# Shaping a minibinder against allophanate hydrolase

A phenylalanine in a loop of allophanate hydrolase offered a binder two surfaces: an aromatic ring to pack against and a backbone to hydrogen-bond with. The target came from the Bacteroidota/Chlorobiota group and may represent a single domain. All structures and binding effects described here were computed, not measured.

Target sequence: MIKIVPSGDTIIILKDLKNLKSSTLTSYIEKLNFHEIEDIISLKNSVGVIFNPYKTTSNKLIKKFKSNISNKKFKNKKILKTWKIPICYDEEFGIDLNEISKNCKLDIAQIKNKHCSVTYEVDLVGFLPGFLYLGNLVKSLYTQRRDNPRTNIPKGSVGIAGNQTGIYNIESPGGWNIIGRTPIKLFDKLNNPPIYIKQGDKIIFEEITKEKFYSY

Starting minibinder: MRLSRRFRRILARLEYLFSGSRVMIYVREERVVDRDGGVYIRYRVVVFILDEDGNLVGTPSFTFLEKI

Co-folded model of the target and the binder:
């Protein structure tokens, strides 16, 4: 049974989805077209709903969701997309590779191979869809966030933090350990939608040389 | 596309405050016009806090406006 709980003053969380994909639930909630909902956020195992507190309360919205969901049978959509993303791990781009190599007790070739060998799932399309949070980082690469975040990380930078890897689609501050960079543009505000990658999609990184990076 | 100076400071602060936590930061921006005709970008920020098993344990959130 899907649990629906308040989180703070303006968010409810739908969780305990079992075999239901969060993207399926998100699509269903979008179709309900409740005027009090301001945003719907797909997470790996839950859906967050931001509501307008001047139009409803969490308790009222939770009751409304329960009445709409209690008899609903959900079918997961058949296909999520797999994206092949070029990445260069040259030290010009992977500015934290030497520190990670020391801390993880792996040489750089091992780090690249371990990072590239996994098909990642998009856990969240994050800030300004300017960041992709990717799960399933192998445990041997787990690295704490930096104590002092950098003020400027170039767009395309690929990082690791905790059990996650991720892509900075725009230039931003950040505390992730940077292992490489992709030359492709995943975000363009002129597109509709501005980024086509969705929560639940798969990412495969394909290593390229520095020379290939600059030829894009 | 570049982030505004104010948003960059806020994001850097969030990264500092949550450096020891498993978090994912979601931001939505929306163009708004106030009753006097001023044009703003409204930023809604949600920090999704996860435990070590990947379960959601908190969603602190806030908004702020930036005049354009």
């Amino acid at each position: 049974m899907i649990k629906i709980v308040p989180s703070g003053d303006t968010i409810i969380i739908l969780k305990d989805l079992k075999n239901l994909k969060s993207s399926t639930l998100t699509s269903y909630i979008e179709k309900l077209n409740f005027h009090e909902i301001e945003d719907i956020i797909s997470l790996k195992n839950s859906v967050g709903v931001i509501f307008n507190p001047y139009k409803t309360t969490s308790n009222k919205l939770i009751k409304k969701f329960k009445s709409n969901i209690s008899n609903k049978k959900f079918k997961n959509k058949k296909i999520l997309k797999t994206w092949k993303i070029p990445i260069c791990y040259d030290e010009e781009f992977g500015i934290d590779l030497n520190e990670i190599s020391k801390n993880c007790k792996l040489d750089i070739a091992q780090i690249k191979n371990k990072h590239c060998s996994v098909t990642y799932e998009v856990d969240l399309v994050g800030f300004l869809p300017g960041f992709l949070y990717l799960g399933n980082l192998v445990k041997s690469l787990y690295t704490q966030r930096r104590d002092n975040p950098r003020t400027n990380i170039p767009k395309g930078s690929v990082g690791i933090a905790g059990n996650q890897t991720g892509i900075y689609n725009i230039e931003s501050p950040g505390g992730w350990n940077i292992i490489g960079r992709t030359p492709i543009k995943l975000f363009d505000k002129l597109n509709n939608p501005p980024i086509y990658i969705k929560q639940g999609d798969k990412i495969i990184f394909e290593e390229i040389t520095k020379e290939k990076f600059y030829s894009y | 596309m570049r982030l505004s100076r104010r948003f960059r400071r806020i994001l850097a602060r969030l990264e500092y405050l949550f450096s020891g936590s498993r978090v994912m930061i979601y931001v939505r921006e929306e163009r708004v016009v106030d009753r006097d005709g001023g044009v703003y970008i409204r930023y809604r920020v949600v920090v999704f806090i996860l435990d070590e098993d990947g379960n959601l344990v908190g969603t602190p959130s806030f908004t702020f406006l930036e005049k354009i």

That phenylalanine, target F127, paired its backbone with binder I25 in the first strand and touched binder L11 in the helix. The 68-residue starting design served as the reference until a better one replaced it. Each design was built on the current reference and compared with it.

## The loops and first strand

As a result of G20->K and G58->S, predicted affinity fell. The new loop lysine hydrogen-bonded to target Q144 and formed a salt bridge with D147, while position 58 still made no lasting contact. These contacts did not explain the decline, though replacing glycines can strain loops.

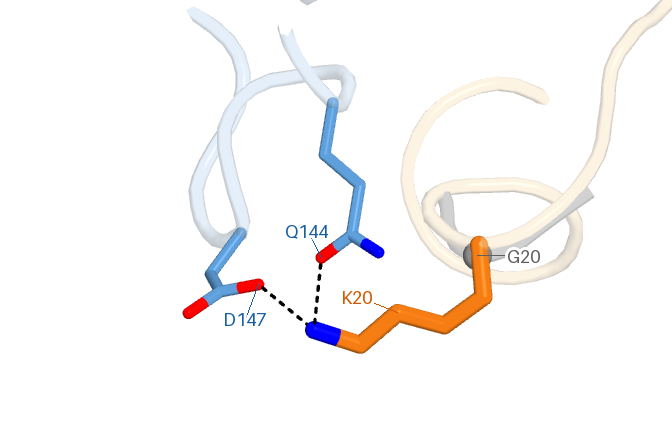
G20->K near target Q144 and D147, with the old side chain gray, the new one orange and target residues blue. The close-ups each come from a single predicted structure, whose polar contacts are dashed; a bond that most other predictions lack is treated as absent in the text.

With R22->Q, M24->Q and Y26->N, modelled binding worsened greatly. Binder Q22 gained a hydrogen bond to target N163, and Q24 still lay against target L124 and Y133. Binder Y26, however, had hydrogen-bonded to target D39 and covered I41 and L124; asparagine reached only I41, probably leaving a gap.

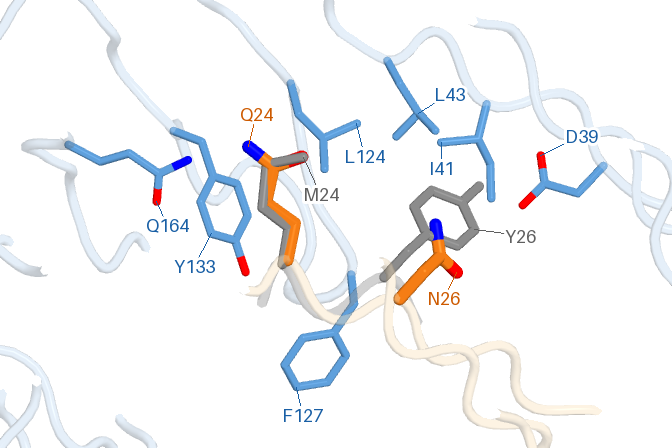
Y26->N and M24->Q near target D39, I41, L124 and Y133.

Carrying R8->M, R22->Y and F48->R, the binder was severely impaired in predicted binding, and could not be placed reliably. Methionine could not reproduce the side-chain hydrogen bonds from binder R8 to target T151 and N152. Arginine also put a charge where second-strand F48 had met hydrophobic target I41, L43 and L124. Either might have contributed.

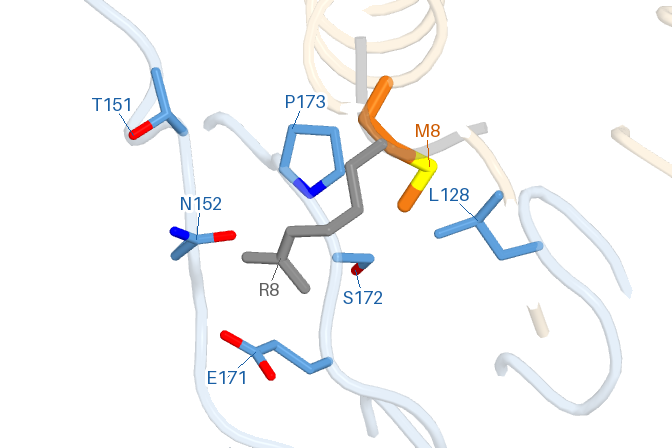
R8->M near target T151, N152 and P173.

## The helix and its neighboring strand

The computed result for L3->I, E15->M and Y26->I was a loss of affinity. Binder position 3 let go of target L128, I170 and S172. Helix position 15 lost its salt bridge to target R145, and position 26 its hydrogen bond to target D39. The whole binder shifted, obscuring individual effects.

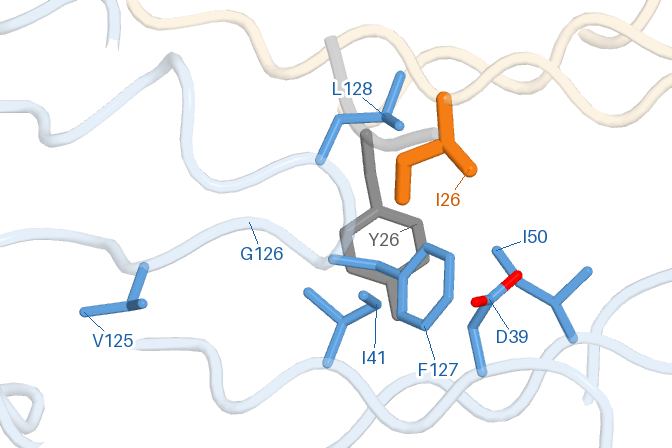
Y26->I near target D39, I41 and I50.

For predicted binding, A12->L, R22->Q and M24->Q were beneficial, and this design became the reference. Helix A12 had only grazed target P149 and P173; leucine rested against both and T151, plausibly filling spare space. Binder Q22 and Q24 hydrogen-bonded to target N163 and Q164, respectively. Their success here cast suspicion on Y26->N in the earlier glutamine design, although no mutation was isolated.

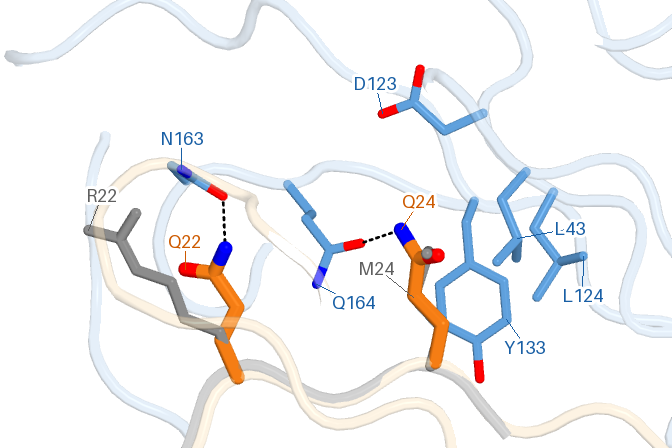
M24->Q and R22->Q near target L124, Y133, N163 and Q164.

The model suggested that L3->K and R8->Y left affinity lower than before. Lysine abandoned the contacts of binder L3 with target I170 and S172. Tyrosine lay against target L128, S172 and P173 but lost the hydrogen bonds to T151 and N152, apparently a poor exchange.

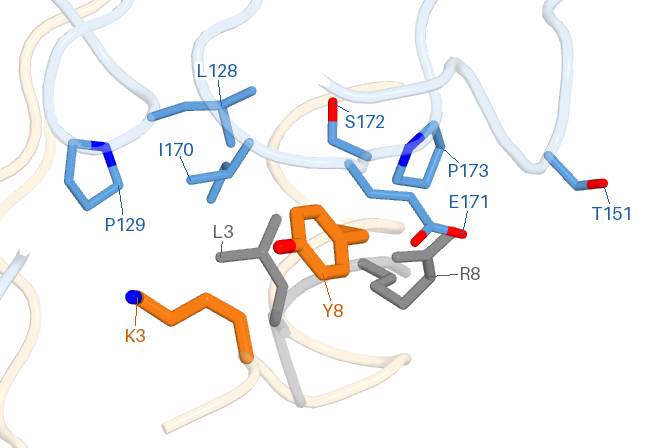
R8->Y and L3->K near target L128, T151, I170, S172 and P173.

Following L11->M, E15->Q and L56->T, predicted affinity was about the same, and the reference stayed. Binder M11 retained contact with target P173, while loop T56 left target I13. Binder Q15 replaced the salt bridge to target R145 with a hydrogen bond and still bonded to the G175 backbone, suggesting that charge was dispensable there.

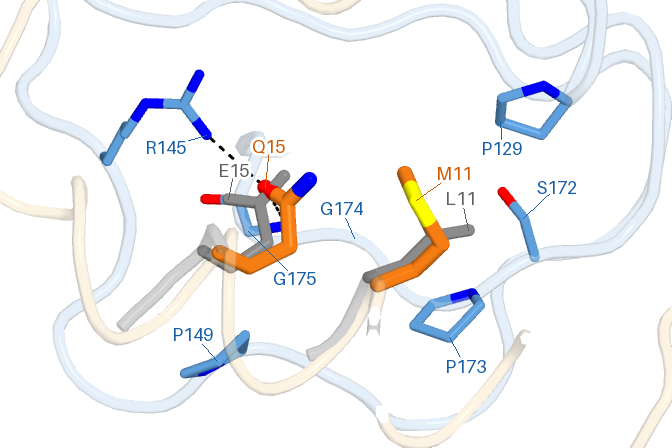
E15->Q and L11->M near target R145, P173 and G175.

## Along the first strand and helix

With I25->F and R28->H, modelled binding held roughly steady, and neither mutation was kept. Binder position 25 hydrogen-bonded to target Y133 through its backbone, which phenylalanine preserved. Histidine lost the bond to target E38 but hydrogen-bonded to D39, perhaps compensating for the missing salt bridge.

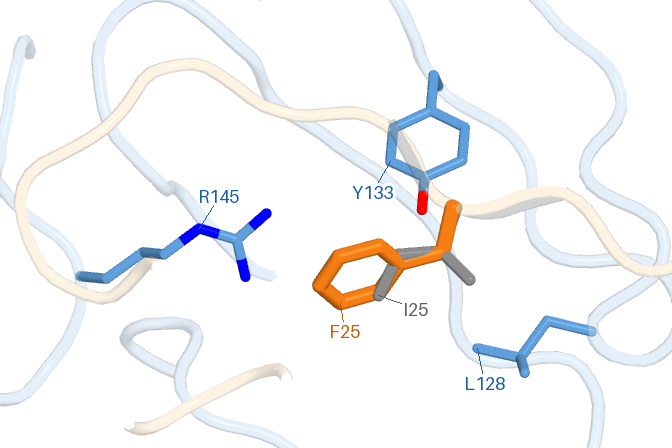
I25->F near target L128, Y133 and R145.

Carrying Q24->I, V27->P and R28->N, the binder was predicted to bind far worse, with no dependable placement. Proline lacks an amide hydrogen and could have disrupted the backbone pairing of binder V27 with target L128. The other mutations removed side chains that had bonded to target Q164, E38 and D39.

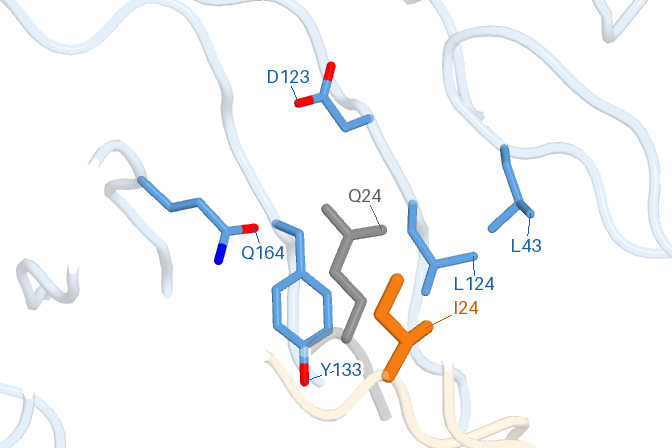
Q24->I overlaid on the earlier design's pose, near target L124, Y133 and Q164.

The prediction for R8->T, Y16->F and Y26->K was a large loss, again without a trustworthy complex. Threonine was probably too short to reach the partners of binder R8, and lysine lacked the ring that had covered target I41 and L124. Helix Y16, which had touched target P149, lost only its hydroxyl.

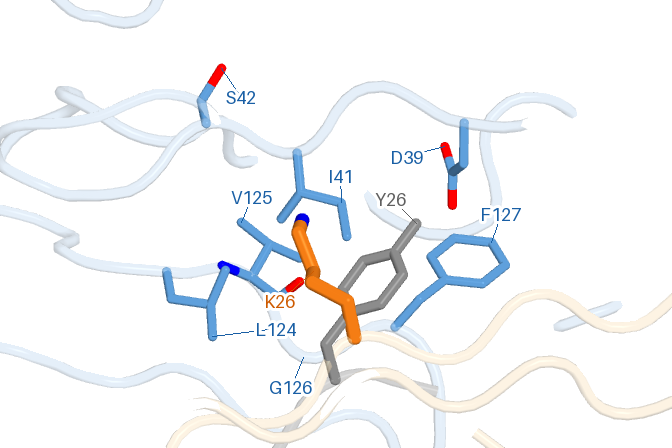
Y26->K overlaid on the earlier design's pose, near target D39, I41 and L124.

For modelled binding, R8->Y and V27->F were detrimental. This time binder Y8 hydrogen-bonded to the target T151 backbone, but it still missed N152. Binder F27 touched target F127 and L128 yet lost the backbone pairing with L128, so the extra bulk may have disturbed the strand.

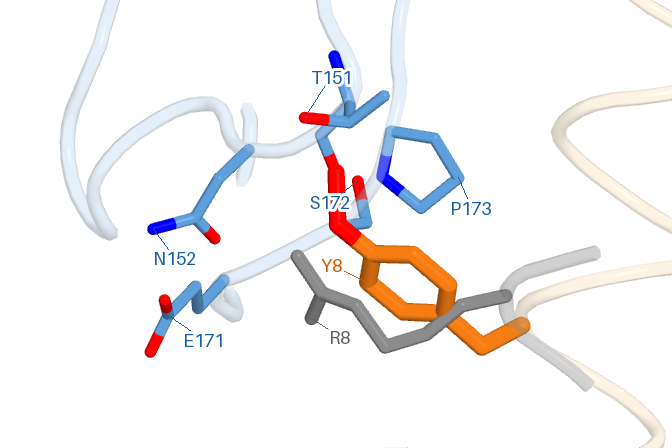
R8->Y near target T151, N152 and P173.

The model suggested that L12->V and V27->E left affinity far lower. The shorter valine kept target P173 but no longer reached P149 or T151. Glutamate lost the backbone bond to target L128 and set a charge against that hydrophobic residue, probably at a cost in desolvation.

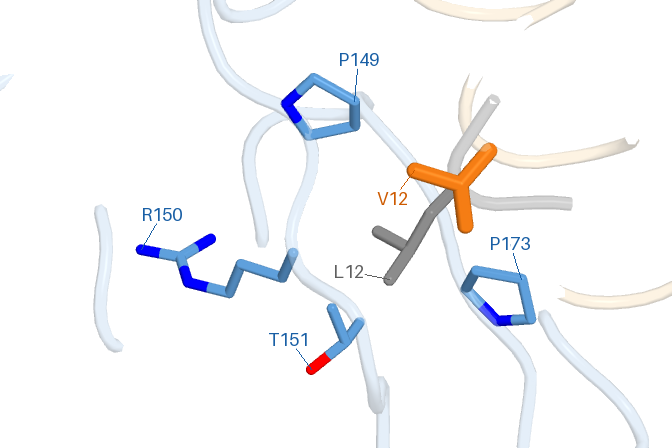
L12->V near target P149, T151 and P173.

As a result of Q22->G, Q24->T and L56->I, predicted affinity dropped sharply. Binder positions 22 and 24 lost their hydrogen bonds to target N163 and Q164, and glycine may have loosened the strand. Binder I56 added contact with target L43, but Y26 and F48 both lost target L124.

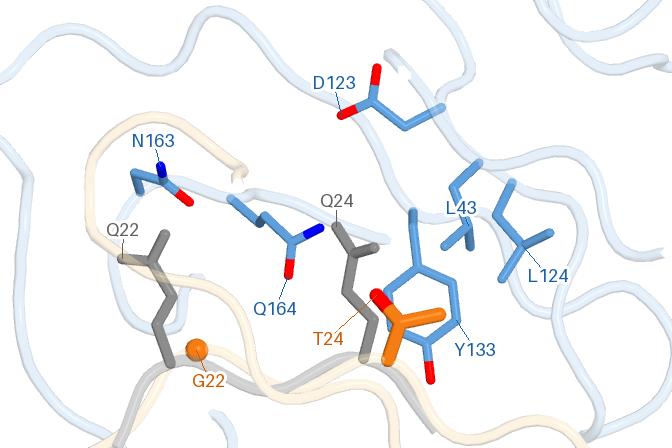
Q24->T and Q22->G near target L124, Y133, N163 and Q164.

With L3->H, E15->Y and Q24->Y, computed binding worsened greatly. Histidine traded target I170 and S172 for L128. Binder Y15 lost the bonds to target R145 and G175, and Y24 the bond to Q164. Neighboring binder I25 also lost its bond to target Y133, suggesting that the rings fitted poorly.

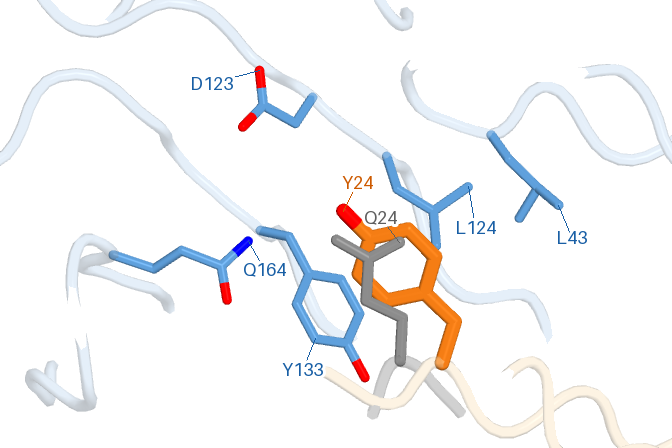
Q24->Y near target L124, Y133 and Q164.

## The second strand and flanking loops

Carrying L11->Y and R44->I, the binder was heavily impaired in predicted binding. Second-strand I44 still touched target I50 but lost the salt bridge to E38, although binder R42 formed one instead. Binder Y11 still met target P173. The contacts thus left the size of the loss unexplained.

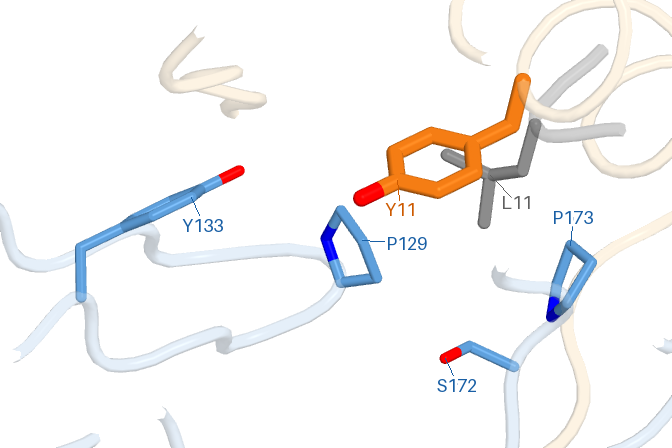
L11->Y near target Y133, S172 and P173.

The prediction for S19->R and L56->V was a gain, and both were kept. Binder S19, in the loop after the helix, had only brushed target R145. Arginine lay along it and formed a salt bridge with D147, while the binder S21 backbone gained a bond to R145. Binder V56 retained target I13. The arginine seemed the likelier contributor, but was not tested alone.

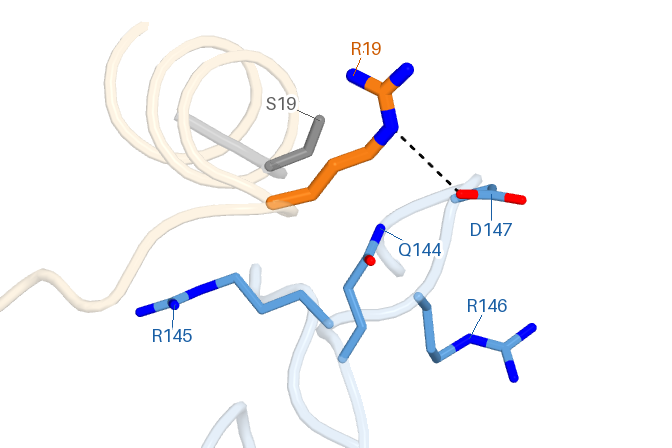
S19->R near target R145 and D147.

## The assembled interface

The best design carried A12->L, S19->R, R22->Q, M24->Q and L56->V. It was predicted to bind far better than the start, with a confidently modelled interface.

Final sequence: MRLSRRFRRILLRLEYLFRGSQVQIYVREERVVDRDGGVYIRYRVVVFILDEDGNVVGTPSFTFLEKI

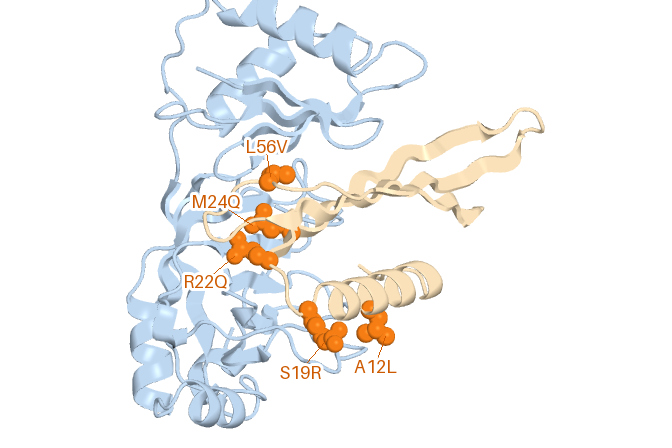
The final complex, with the target pale blue, the binder pale orange and side chains that differ from the start as orange spheres.

Because mutations came in groups, the preferences at single positions remained inferences. On the helix side, the predictions favored leucines at binder positions 3 and 12, against target I170 and the P149/P173 surface respectively. They favored arginine at 8 for target T151 and N152, glutamate or glutamine at 15 for target R145 and G175, and arginine at 19 for target D147.

Along the strands, they favored glutamines at binder positions 22 and 24 for target N163 and Q164, tyrosine at 26 spanning target D39, I41 and L124, and valine at 27 beside target F127. Arginine or histidine at binder position 28 suited target D39. Binder R44 and F48 were best retained, facing target E38 and the I41/L43 patch respectively.

The predictions argued against replacing binder R8 or Y26, shortening L12, placing tyrosine at 11 or 15, and putting proline, charge or bulk at 27.